# Reading the interface of a minibinder for FliW

The target was the flagellar assembly factor FliW, from Bacillota: MNINTKEFGEIEIQDNDIINFKGSIYGFEKYKKYVILNNSPEDSIMYLQSVENEDLHFVIVDPYAIFPLYTPILNDEDYKNLEITKGKHNKLKYMLIAVISENMKDSVVNLKSPIVINPDNRLAVQSILQNQDYCLRYPLFQKKEDGE

The starting design was a minibinder of 94 residues: QLIDVDVELTTNEETETVTATATADDGVVFVRTYPISDDEEGDEDLEKLLEMEVDEEGLRARVRFTATGPLAIFTGIMRAIKAFKAYYRKLRAQ

A model of the two together, with the target as the first chain:
Amino acid sequence: MNINTKEFGEIEIQDNDIINFKGSIYGFEKYKKYVILNNSPEDSIMYLQSVENEDLHFVIVDPYAIFPLYTPILNDEDYKNLEITKGKHNKLKYMLIAVISENMKDSVVNLKSPIVINPDNRLAVQSILQNQDYCLRYPLFQKKEDGE
Amino acid sequence: QLIDVDVELTTNEETETVTATATADDGVVFVRTYPISDDEEGDEDLEKLLEMEVDEEGLRARVRFTATGPLAIFTGIMRAIKAFKAYYRKLRAQ
Repeated sequence: MNINTKEFGEIEIQDNDIINFKGSIYGFEKYKKYVILNNSPEDSIMYLQSVENEDLHFVIVDPYAIFPLYTPILNDEDYKNLEITKGKHNKLKYMLIAVISENMKDSVVNLKSPIVINPDNRLAVQSILQNQDYCLRYPLFQKKEDGE
Repeated sequence: QLIDVDVELTTNEETETVTATATADDGVVFVRTYPISDDEEGDEDLEKLLEMEVDEEGLRARVRFTATGPLAIFTGIMRAIKAFKAYYRKLRAQ
């Protein structure tokens, strides 16, 4: 099928490219079907594009590009919704929603509420991770210094 | 407007890590340290721009590019890191 997008124009997608959300992305409850688009398969930055609204996309980031020791802890509802057992959790794919500001200091990612995808069935959720130290607005850019 | 970005990549062989330090027009904007792992792939186009030197502290690389805003800056930094990790792993495999 063909869809219109603001970032990539008109594109052709296959039914097996579509990611189906159980629940929704917070604030966007009407939209359940998305595709992942990128400029290059090697990029850490991608776009989660609604197939239901051409004006809706999210910038998403590979969490390990931001936080190499990212160790998400899902809850039981996430495993149920993704239709996967805890023993197979390493098959899951994680993407962070980024908010990019003209000011680099205001550009952030959401470590606490990632998009989680089961690639075997193309189901997805937006989780609220059990990790206590993960924040909703983790900076993309920072100086090495320091805190003192 | 176009922003010049300079990414310096340095290794620590004891920890098997790479530190990326990115400098934009007004100074350092990004510093992070990443483990070097076997499951990452490089960007072949950026490998051509790597300037390599070896010194007593380990392998160093530098990537320079221009960008139009923060998304492009971040994308370029991540590409430099991926390219360097892939290149470093190839050297270690020889």

Let's begin with the site. FliW offered a hydrophobic surface that included I45, I66, I100, M104, L140 and F141, bordered by the acidic E42 and D43. The binder met it with its second helix and third strand. Every structure and effect on binding here came from prediction, not measurement. Each design added substitutions to the incumbent, the best design up to that point.

## The aromatic center and its rim

The first design, F30→V with F74→I, was predicted to be deleterious. The binder's F74 had reached FliW's I45, V61, I66, L140 and F141. Isoleucine gained I100 and M104 but lost V61 and I66, while valine at 30 kept F141 and added M104. The smaller side chains may have filled the surface less well, and the starting design stayed.

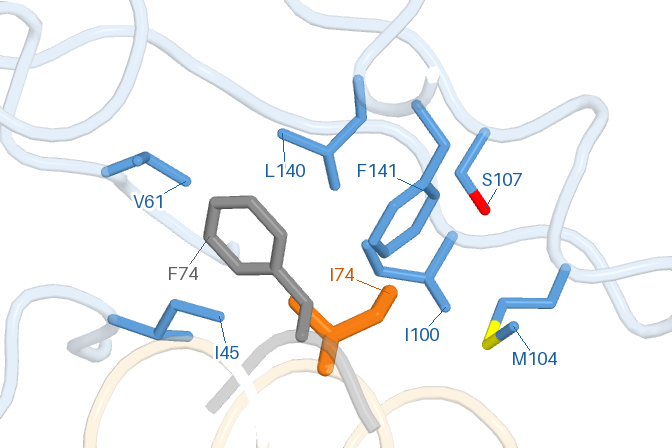
F74→I near FliW's I45, V61 and F141, with the old side chain gray, the new one orange and target residues blue. The close-ups each come from a single predicted structure, whose polar contacts are dashed; the text counts only contacts that most of the models share.

Next, F30→H with P35→M was expected to hurt badly. The binder's F30 had rested on the target's F141, and its P35 on the target's P68. No reliable complex emerged, so we cannot tell whether the more polar ring or the lost proline mattered more.

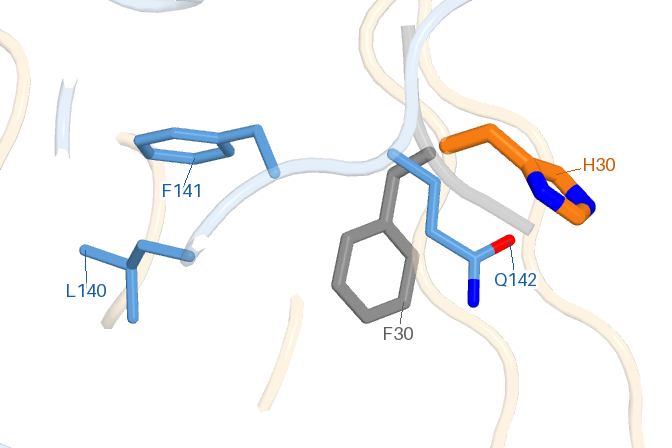
F30→H beside the target's L140, F141 and Q142.

At the acidic rim, R79→F with K82→T was predicted to be deleterious. The binder's R79 had formed a salt bridge with FliW's D43, and its K82 a hydrogen bond to the backbone of FliW's E42. Phenylalanine merely lay against the aspartate, and threonine only grazed the target's S44. Removing two positive charges beside acidic residues was a plausible cost.

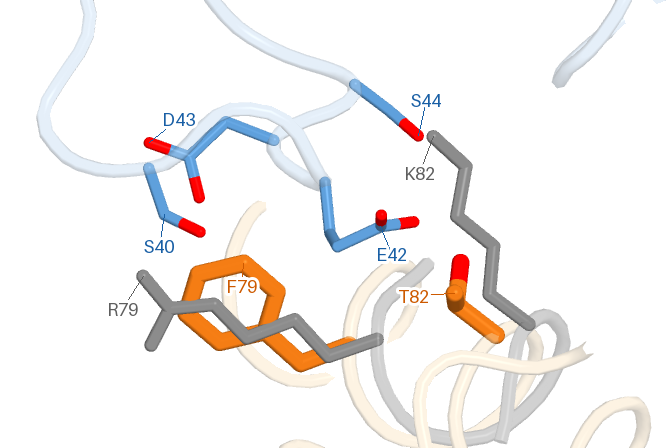
R79→F and K82→T facing the target's E42, D43 and S44.

V29→I with R32→Q came out neutral in the prediction. Isoleucine preserved the backbone pairing with FliW's Q142, and glutamine still hydrogen-bonded to the backbone of FliW's I66, though its packing moved to P68. That bond apparently did not require a charge. The incumbent stayed.

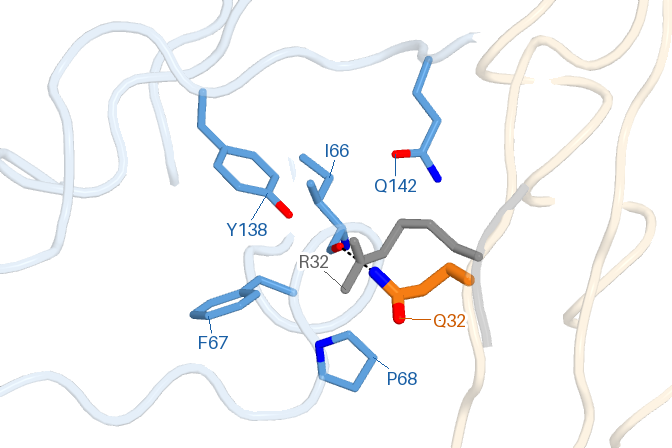
R32→Q near the target's I66, F67 and P68.

## Around FliW's M104 and F141

P70→A with F74→L was predicted to be strongly deleterious. The binder's proline had touched FliW's E102, M104 and F141, next to the broad footprint of F74. Shrinking both may have removed too much packing, but there was no trustworthy model of the complex to inspect.

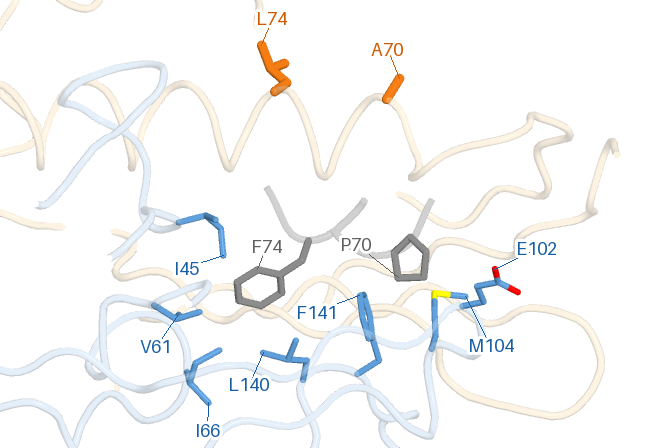
P70→A and F74→L laid onto the earlier design's pose, near the target's I66, M104 and F141.

For A24→I with I73→A, the prediction was beneficial, and this design became the incumbent. The binder's A24 had made no consistent contact, whereas isoleucine reached FliW's M104 and F141. Alanine at 73 kept M104 and gave up F141. The binder's G27 also gained a backbone hydrogen bond with the target's K144, while its V31 lost one with Q142. Bulk had moved from helix to strand, perhaps seating the strand better, though neither substitution was tested alone.

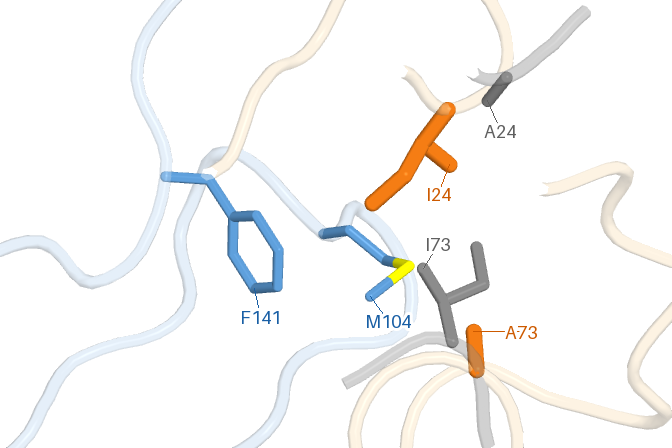
A24→I and I73→A beside the target's M104 and F141.

On that new background, P70→V with R79→L was expected to hurt considerably. Valine kept FliW's E102 and M104 and exchanged S101 for I100. Leucine scarcely reached the target's E42 and D43, so the salt bridge was gone. Losing the charge, or the rigid proline, could explain the result.

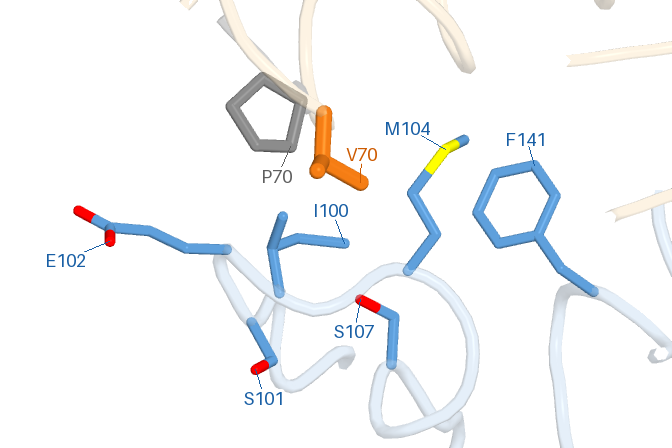
P70→V near the target's I100, E102 and M104.

F30→S with A73→F was also predicted to be strongly deleterious, and no dependable binding pose was found. Serine removed a ring that had lain against FliW's F141, while phenylalanine may have crowded the spot where alanine met FliW's M104.

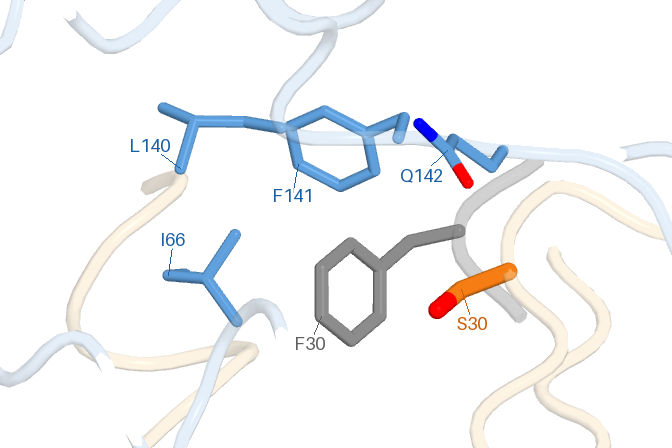
F30→S near the target's I66, L140 and F141.

At the same positions, F30→L with A73→E was expected to hurt severely. Leucine still touched the target's F141 and added L140, but glutamate put a charge against its greasy M104. The binder's R32 and Y34 also lost their hydrogen bonds to the target backbone. Poorly solvated charge was one possible cause, and the missing ring another.

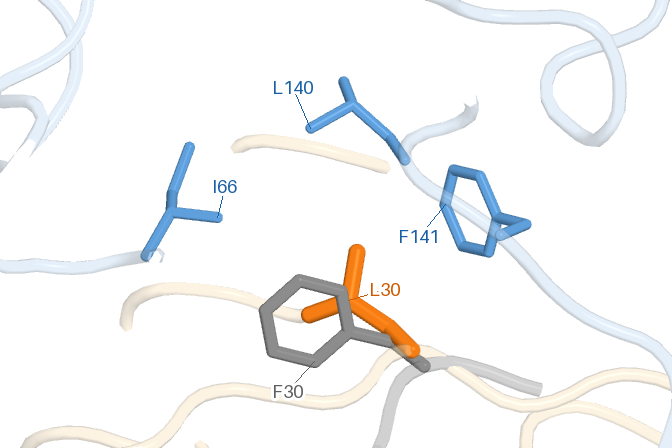
F30→L beside the target's I66, L140 and F141.

## The strand edge and the helix face

I24→M with G27→A was predicted to be deleterious. Methionine retained FliW's M104 and F141, but alanine lost the backbone hydrogen bond to FliW's K144, and the binder's V28 came away from the target's K105 and F141. Glycine may have allowed a backbone shape that this pairing needed.

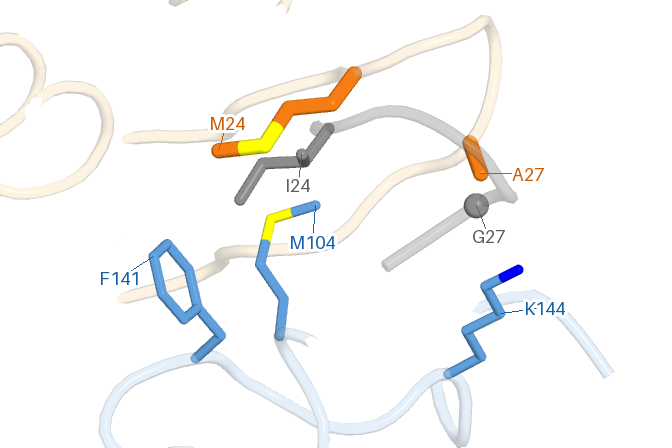
I24→M and G27→A near the target's M104, F141 and K144.

D43→Y with F74→W was expected to hurt a great deal. The binder's D43 had sat against the target's E42, and tyrosine made no lasting contact. Tryptophan kept most of phenylalanine's partners but lost FliW's I100, and the binder's G27 and V28 lost contacts too. The larger ring may have nudged the strand out of place.

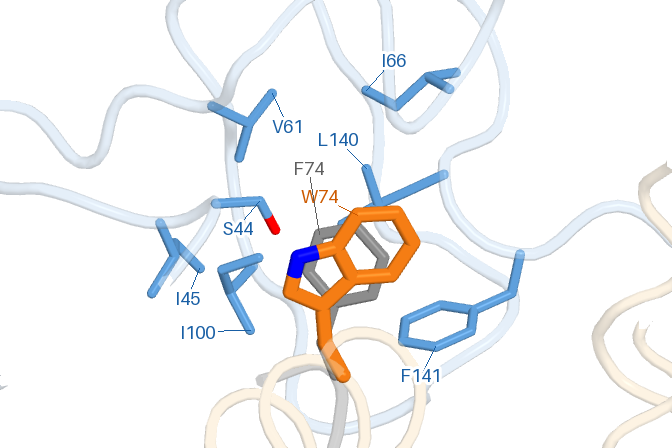
F74→W among the target's I45, I66, I100, L140 and F141.

V28→L with M78→L was predicted to be beneficial and replaced the incumbent. Valine had touched FliW's K105 and F141; the longer leucine added M104 and K143. At 78, leucine kept the target's I45 and added S44. Both broadened the packing, probably helped at 28 by the greasy stems of the lysines, but their separate contributions were unknown.

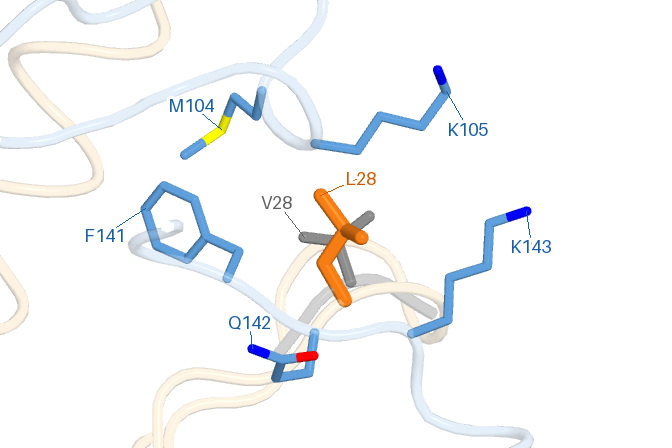
V28→L beside the target's M104, K105, F141 and K143.

## Polar contacts and the first strand

From there, V29→N with R79→E was expected to hurt. Asparagine kept the backbone bond to FliW's Q142 but no longer packed against that residue. Glutamate found a hydrogen bond to the backbone of FliW's S44, yet replaced the salt bridge to the target's D43 with a like charge, which likely repelled it.

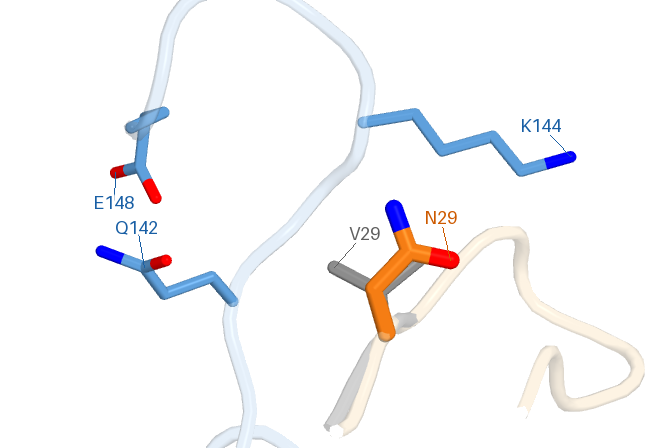
V29→N near the target's Q142, K144 and E148.

The prediction for R32→F with Y34→R was strongly deleterious. The original residues had hydrogen-bonded to the backbone of FliW's I66 and A65, respectively. Phenylalanine packed against the target's A65, I66 and P68, arginine touched only P68, and both bonds vanished. The added packing apparently could not make up for them.

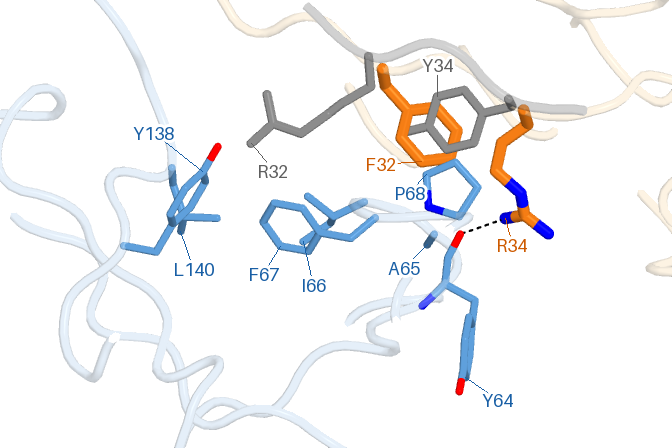
R32→F and Y34→R near the target's A65, I66 and P68.

T11→V with N12→D was predicted to be neutral. Neither position, on the binder's first strand, held a steady contact with FliW before or after, and the incumbent remained.

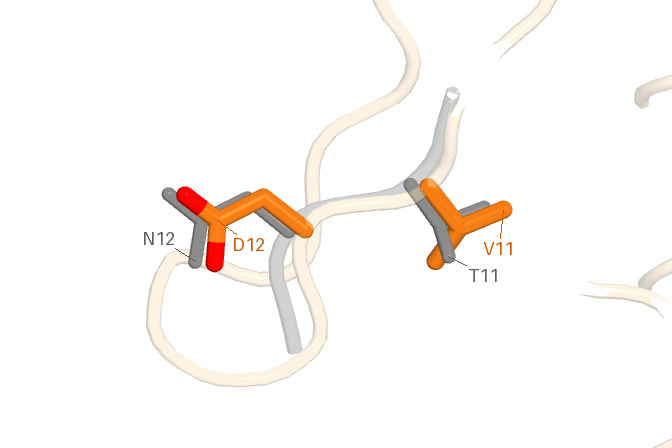
T11→V and N12→D, with no target residue close enough to be drawn.

## What this surface asks for

The best design overall carried A24→I, V28→L, I73→A and M78→L, and was predicted to bind far better than the start, with a confidently modelled interface: QLIDVDVELTTNEETETVTATATIDDGLVFVRTYPISDDEEGDEDLEKLLEMEVDEEGLRARVRFTATGPLAAFTGILRAIKAFKAYYRKLRAQ

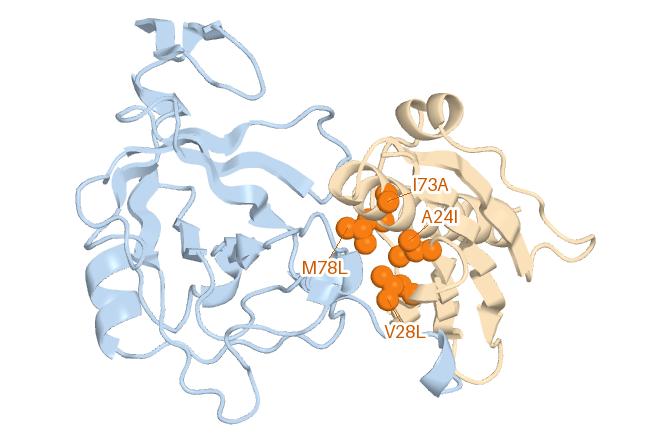
The final complex, with FliW pale blue, the binder pale orange and side chains that differ from the start as orange spheres.

So what should we take away, remembering that substitutions always came in pairs? The predictions favored phenylalanine at binder positions 30 and 74, against FliW's I66 and F141; every design that replaced either fared worse. They favored branched hydrophobic side chains at 24 and 28 around the target's M104 and F141, with proline at 70 and a small alanine at 73. Along the helix, leucines at 71 and 78 covered the target's I45.

Around that core, the predictions favored G27 and V29 pairing with the backbone of FliW's K144 and Q142, hydrogen-bond donors at 32 and 34 able to reach its I66 and A65 backbone, and R79 and K82 facing its acidic rim. They argued against a ring or a negative charge at 73, against giving up the positive charge at 79, and against trading those hydrogen bonds for hydrophobic bulk.